User: What chemical problem does this site pose for a nanobody?

Reply: The target, the phosphatase-like domain of a beta-lactamase hydrolase-like protein from Amylibacter sp. SFDW26, mixes greasy side chains with acidic and basic ones across helices, strands and loops. A binder must cover the former without stranding the charges. Every structure and binding effect here is computed, not measured.

User: These are the sequences, each numbered sequentially rather than by an antibody scheme.

Target: MNESEFNQCIILIGFKKYKGVRVVSVNIKKIDNDFSIADQVNATDIALISAMGFRSIVCVRPDGEDKAQELFEIVANSATISGVEPIYLPVHELEPTQKHVNVFARLFPKMARPILAYSKTGERAKALYVAYCNNAFSAG

Starting nanobody: EVQLVESGGGLVQAGGSLRLSCAASGSLSDVINMGWYRQAPGKQRVVVASISRSGSTAYSNSVKGRFTISRDNAKNTVYLQMNSLKPEDTAVYYCWLQNIDGGPYWGQGTQVTVSS

The two are predicted to dock like this:
């Protein structure tokens, strides 16, 4: 798959959301070949996420941030059915800490690719990956 | 911190059965999900089954109806009963445990080989 085809897939996911007939609510943004971020993922999104080729999903959003928020357990069950490995790495803080980055560094090399990570808006998921990449570069 | 030890793997003929066990020890706090994934040589790992702390189960389509996951919360142990085994089930099987405060822990793996 070339970069243009992958980018078009992301755009198509995004366009099906706000015209009054919304059946997919996830907004996925590619960071690199291995890693993408999204806002809140629900169990009903997982079949499509799997069809897009994702093999791991990382929940960065702690359970209980909003009353209507779907619990990780429910998302994880749907992920398992679709062959997507569910991973819970909650970041309660506004930004990930060094402990979060250390945990991610232990997990990331072993995760099946490509990986989708989500938080409420995707920003904590992005910050976690950026912090990991900066640590790896600095240690190098 | 947390150690996971798998057992029960081995060589079995197609159509046979095996029961995998995985015992967790160490600094266990709120364990939410436990489960199994497998990795065949040269392939990425794939999730096989999961079970929530309340006992709710989920299975990948490739094993549904043949495999049964269960857990013993008092022993922090997860089991995988594998029936009607096929050569395609040949892989290293890893257990995993999801802790509420940190990322998951993964075991060292146990080999399952299904001969035709």
């Amino acid at each position: 798959m070339n970069e243009s085809e992958f980018n078009q897939c992301i755009i198509l996911i995004g366009f099906k959301k706000y015209k009054g007939v919304r059946v997919v609510s996830v907004n996925i943004k590619k960071i690199d070949n291995d890693f993408s971020i999204a806002d809140q993922v629900n169990a009903t999104d997982i079949a499509l996420i799997s069809a897009m080729g994702f093999r791991s999903i990382v929940c960065v959003r702690p359970d209980g941030e909003d009353k209507a928020q779907e619990l990780f357990e429910i998302v994880a069950n749907s992920a398992t059915i679709s062959g997507v490995e569910p991973i819970y790495l909650p970041v309660h803080e506004l930004e990930p800490t060094q402990k979060h980055v250390n945990v991610f560094a232990r997990l990331f090399p072993k995760m099946a690719r490509p990986i989708l990570a989500y938080s409420k808006t995707g920003e904590r998921a992005k910050a976690l990956y950026v912090a990991y990449c900066n640590n790896a570069f600095s240690a190098g | 911190e947390v150690q996971l030890v798998e057992s029960g793997g081995g060589l079995v003929q197609a159509g046979g059965s095996l029961r995998l066990s995985c015992a967790a020890s160490g600094s266990l706090s709120d364990v939410i999900n436990m489960g199994w994934y497998r990795q065949a040589p040269g392939k990425q790992r794939v999730v096989v089954a999961s079970i929530s702390r309340s006992g709710s189960t989920a299975y990948s389509n490739s094993v549904k109806g043949r495999f049964t996951i269960s857990r013993d919360n008092a022993k922090n142990t997860v089991y995988l009963q594998m029936n009607s085994l096929k050569p395609e089930d040949t892989a290293v099987y890893y257990c995993w445990l999801q802790n509420i405060d940190g990322g998951p822990y993964w075991g060292q793996g146990t080999q399952v080989t299904v001969s035709s």

What does N to R at position 33 do?

Reply: In CDR1, N33 only grazes target F72, E73, A76 and N77. The mutant is predicted to bind more tightly and becomes the current lead. Arginine rests against target A76 and hydrogen-bonds to N77, so its reach probably helps.

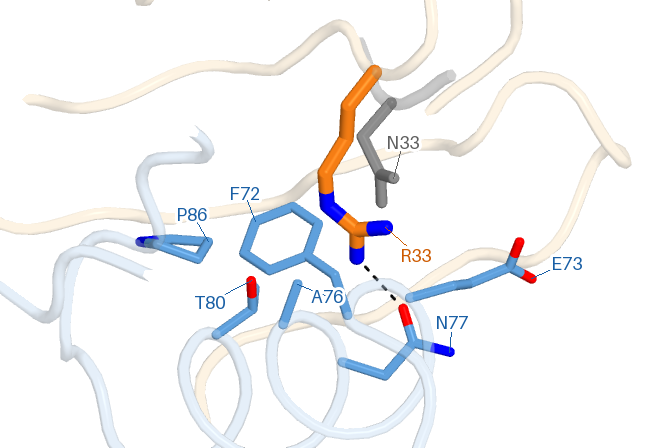
N to R at 33 near target A76 and N77, with the old side chain gray, the new orange and the target blue. Here and below, any dashes link polar atoms that lie close in one sampled model; a bond that most other predictions lack is treated as absent in the text.

User: What about G to L at 102, G to D at 103 and P to L at 104?

Reply: These CDR3 glycines skim target Y88, V103 and R106, while P104 contacts I87, L107 and R106. Predicted affinity holds level, so the lead stays. The leucines meet target P90, V103, I87, L107 and K110, and aspartate pairs with R106. Binder Q44 loses its hold on target A112 and R113, perhaps offsetting this.

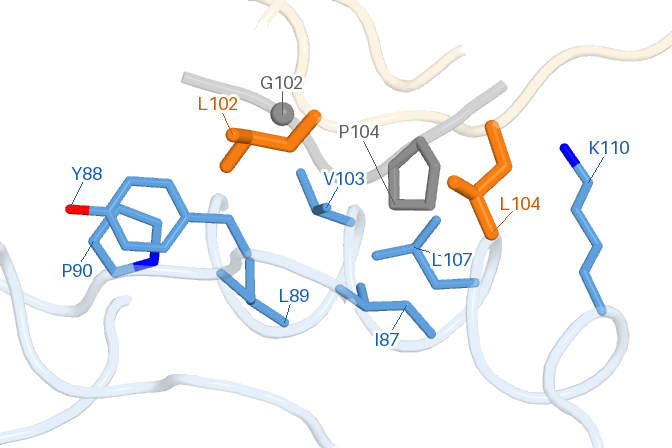
G to L at 102 and P to L at 104 near target P90, V103 and L107.

User: And Y to N at 105?

Reply: Y105 leans on target R106. Predicted binding is essentially unchanged, and the replacement is dropped. Asparagine hydrogen-bonds to that arginine, apparently an even trade.

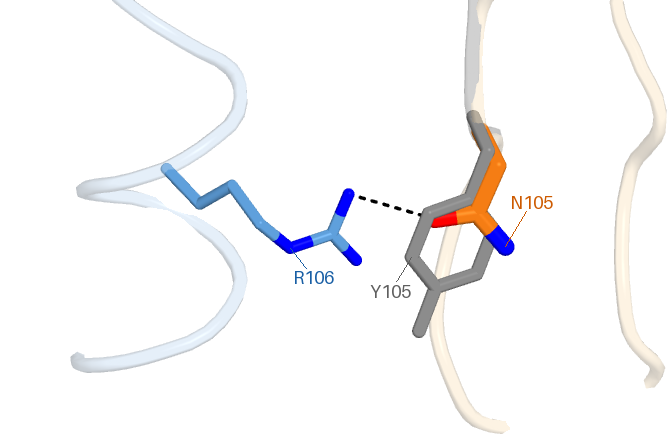
Y to N at 105 beside target R106.

User: How about S to P at 50, G to K at 102 and P to T at 104?

Reply: S50 hydrogen-bonds to target T80, G102 brushes Y88, V103 and R106, and P104 meets I87, L107 and R106. Predicted affinity falls sharply. Proline touches target N77, T80 and I81, but the nanobody shifts and its R45 loses a salt bridge to target E85. Proline may distort its strand, or target R106 may repel lysine; neither is tested alone.

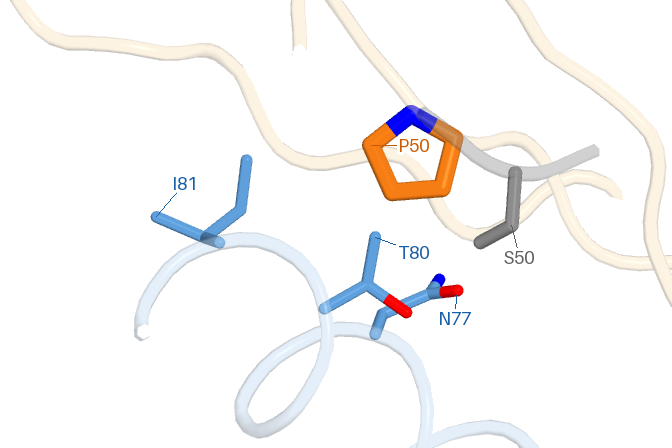
S to P at 50 near target N77, T80 and I81.

User: V to A at 31?

Reply: V31 has no lasting target contact. Predicted affinity hardly moves, and valine stays. Alanine makes none either, which probably explains the tolerance.

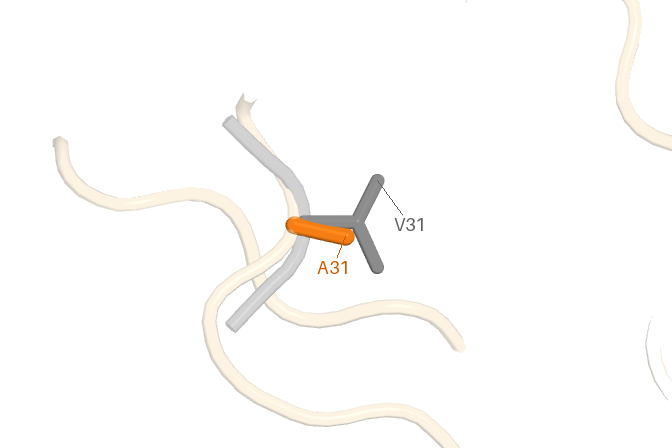
V to A at 31, with no target residue close enough to draw.

User: What does S to K at 52 do?

Reply: In CDR2, S52 touches and hydrogen-bonds to target E73. This mutant is predicted to bind much more weakly. Lysine forms a salt bridge with E73, but binder S50 and S54 lose hydrogen bonds and R33 leaves target A76. The long, charged chain may unsettle its neighbours.

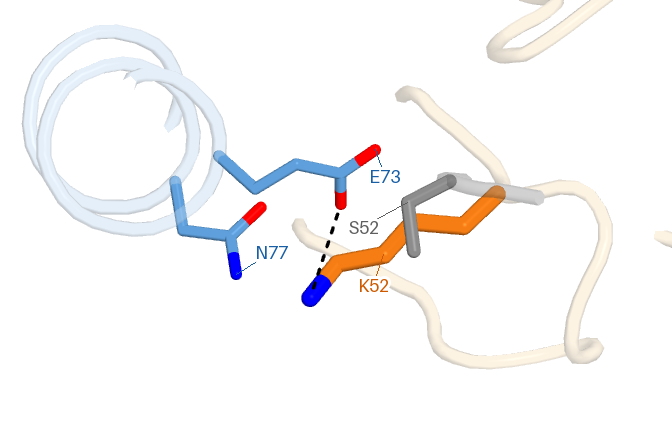
S to K at 52 near target E73 and N77.

User: And S to H at 52?

Reply: This replaces the same serine against target E73. Predicted affinity stays about the same, as does the lead. Histidine lies against E73, and binder S56 gains a hydrogen bond to it, so bulk alone seems not to be lysine's problem.

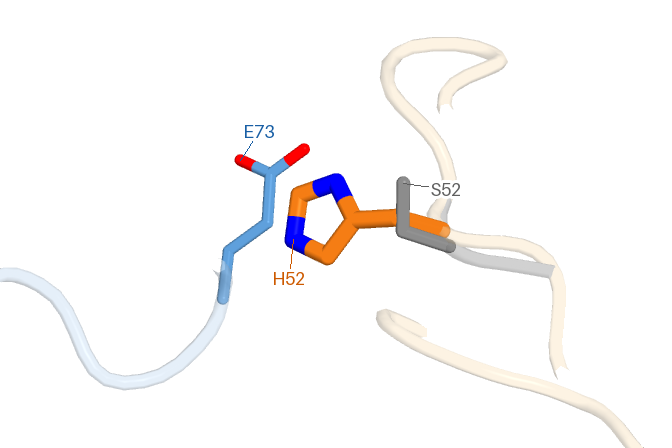
S to H at 52 beside target E73.

User: What about N to G at 99, G to L at 102 and G to D at 103?

Reply: N99 has no steady contact, and both glycines only skim the target. Predicted affinity rises, making this the current lead. L102 nestles against target L89, P90 and V103, while D103 forms a salt bridge with R106. The same pair brought no predicted gain alongside L104, so G99, though it contacts nothing, may help by freeing the loop. The credit cannot be divided.

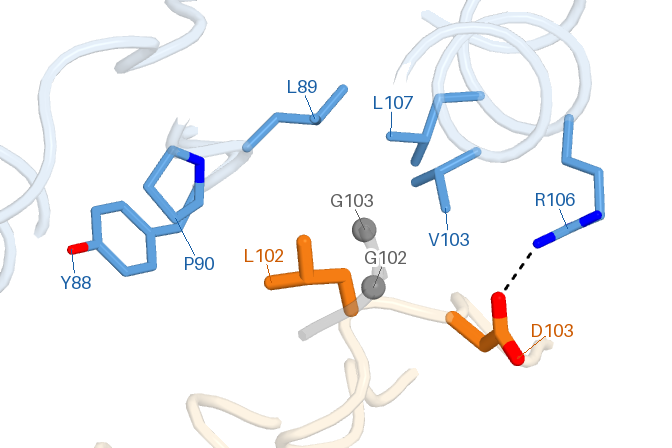
G to L at 102 and G to D at 103 near target L89, P90, V103 and R106.

User: P to L at 104, on this lead?

Reply: P104 now rests on target L107. The predictions show no real change, so proline stays. Leucine also reaches target I87 and K110, but binder Q44, R45 and N61 lose contacts, possibly cancelling the gain.

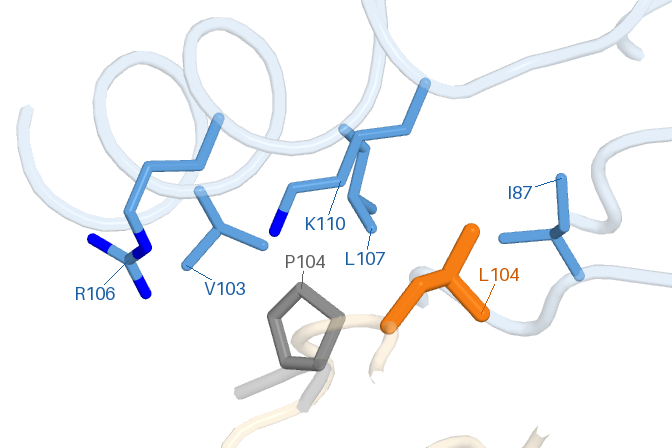
P to L at 104 near target I87, L107 and K110.

User: S to G at 54, S to F at 56 and D to Y at 103?

Reply: The serines hydrogen-bond to target E73 and N77 respectively, and D103 pairs with R106. The mutant is predicted to bind far more weakly. Glycine loses touch, phenylalanine lies against target N77, and tyrosine against V103. Giving up those polar bonds together is the likely cost.

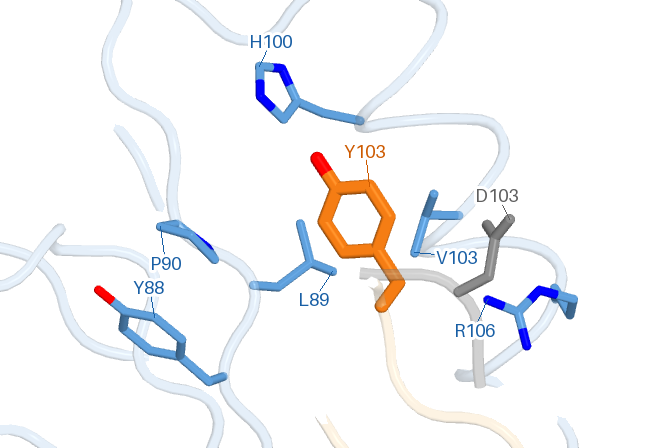
D to Y at 103 near target V103 and R106.

User: R to T at 33, S to N at 56 and Y to W at 59?

Reply: R33 contacts target A76 and N77, S56 contacts E73 and N77, and Y59 brushes T80 and I81. Predicted affinity falls steeply. No reliable binding arrangement emerges, so contacts cannot explain why.

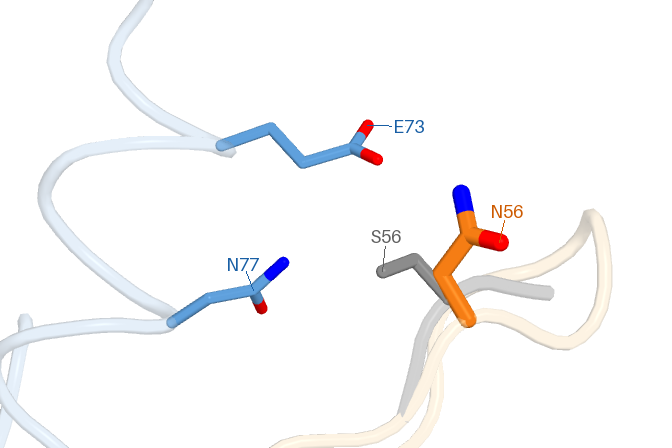
S to N at 56, overlaid on the lead's pose, near target E73 and N77.

User: R to D at 33, S to E at 54 and P to Y at 104?

Reply: The originals engage target A76 and N77, E73, and L107, respectively. Much weaker binding is predicted, with no trustworthy placement. Two new acids near target E73 might be repelled, but that is conjecture.

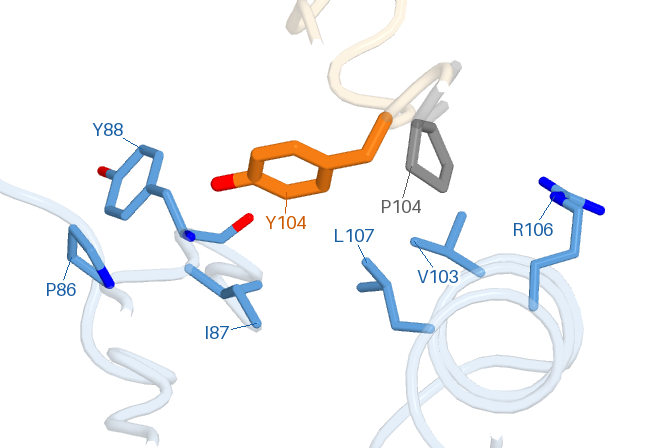
P to Y at 104, overlaid on the lead's pose, near target I87, R106 and L107.

User: What does S to K at 54 do?

Reply: S54 hydrogen-bonds to target E73. Predicted affinity is little changed, and serine stays. Lysine finds no lasting partner, suggesting that this bond is dispensable on its own.

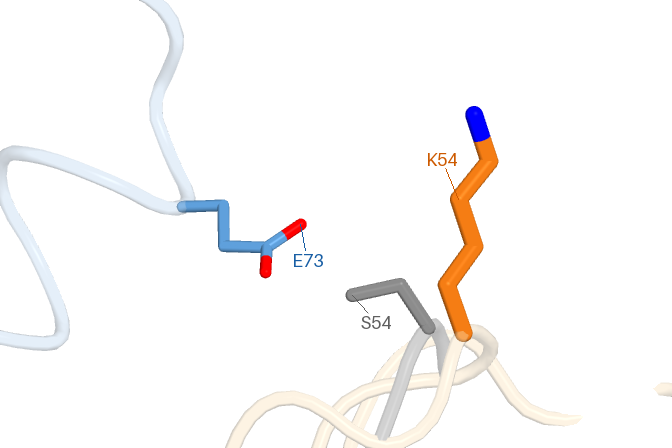
S to K at 54 near target E73.

User: R to K at 33, A to P at 58 and P to S at 104?

Reply: R33 meets target A76 and N77, A58 sits against N77 and T80, and P104 against L107. Predicted affinity falls a long way, and the model cannot place the nanobody with confidence. Proline might disrupt the strand at 58, but no replacement can be singled out.

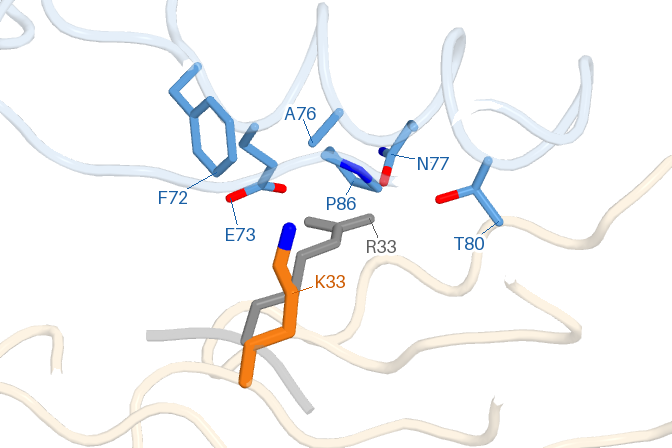
R to K at 33, overlaid on the lead's pose, near target A76 and N77.

User: R to V at 33, Y to H at 59 and L to V at 102?

Reply: R33 holds target A76 and N77, Y59 grazes T80 and I81, and L102 covers L89, P90 and V103. The mutant is predicted to bind about as well, leaving the lead in place. V33 meets target F72 and E73, H59 stays marginal, and V102 loses contact. New packing by binder R45, S50 and W96 may compensate.

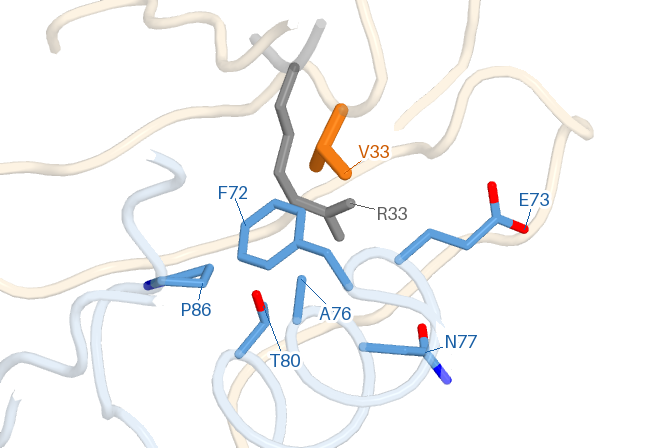
R to V at 33 near target F72, E73, A76 and N77.

User: Which design comes out best?

Reply: The one carrying R33, G99, L102 and D103. It is predicted to bind far more tightly than the start, with a confidently modelled interface.

Final nanobody: EVQLVESGGGLVQAGGSLRLSCAASGSLSDVIRMGWYRQAPGKQRVVVASISRSGSTAYSNSVKGRFTISRDNAKNTVYLQMNSLKPEDTAVYYCWLQGIDLDPYWGQGTQVTVSS

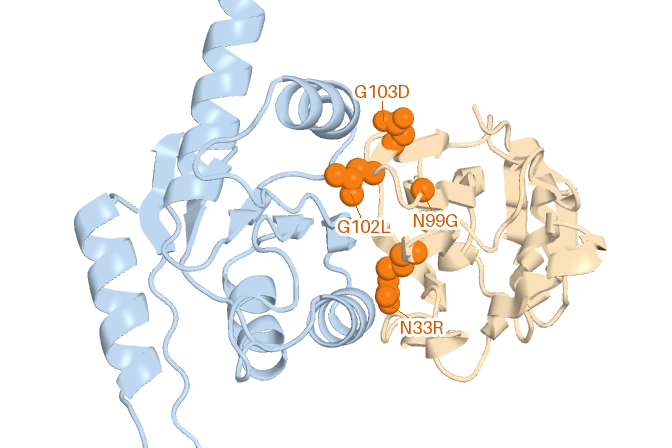
The final complex, with the target pale blue, the binder pale orange and the changed side chains as orange spheres.

User: So what does this target want from a binder?

Reply: The predictions favor arginine at binder position 33, reaching target A76 and N77, with compact polar residues at 50, 52 and 56 along the same helix. In CDR3 they favor, as a set, glycine at 99, leucine at 102 against target L89, P90 and V103, and aspartate at 103 opposite R106. Neither R33 nor L102 appears indispensable. Framework Q44, R45 and V47, never varied, supply polar and greasy contacts around target T80, E85, K110 and R113.

The predictions argue against lysine at 52 and, less certainly, against prolines at 50 or 58, acids near target E73, and removing several polar bonds at once. A new contact seems to help only when the surrounding interface holds.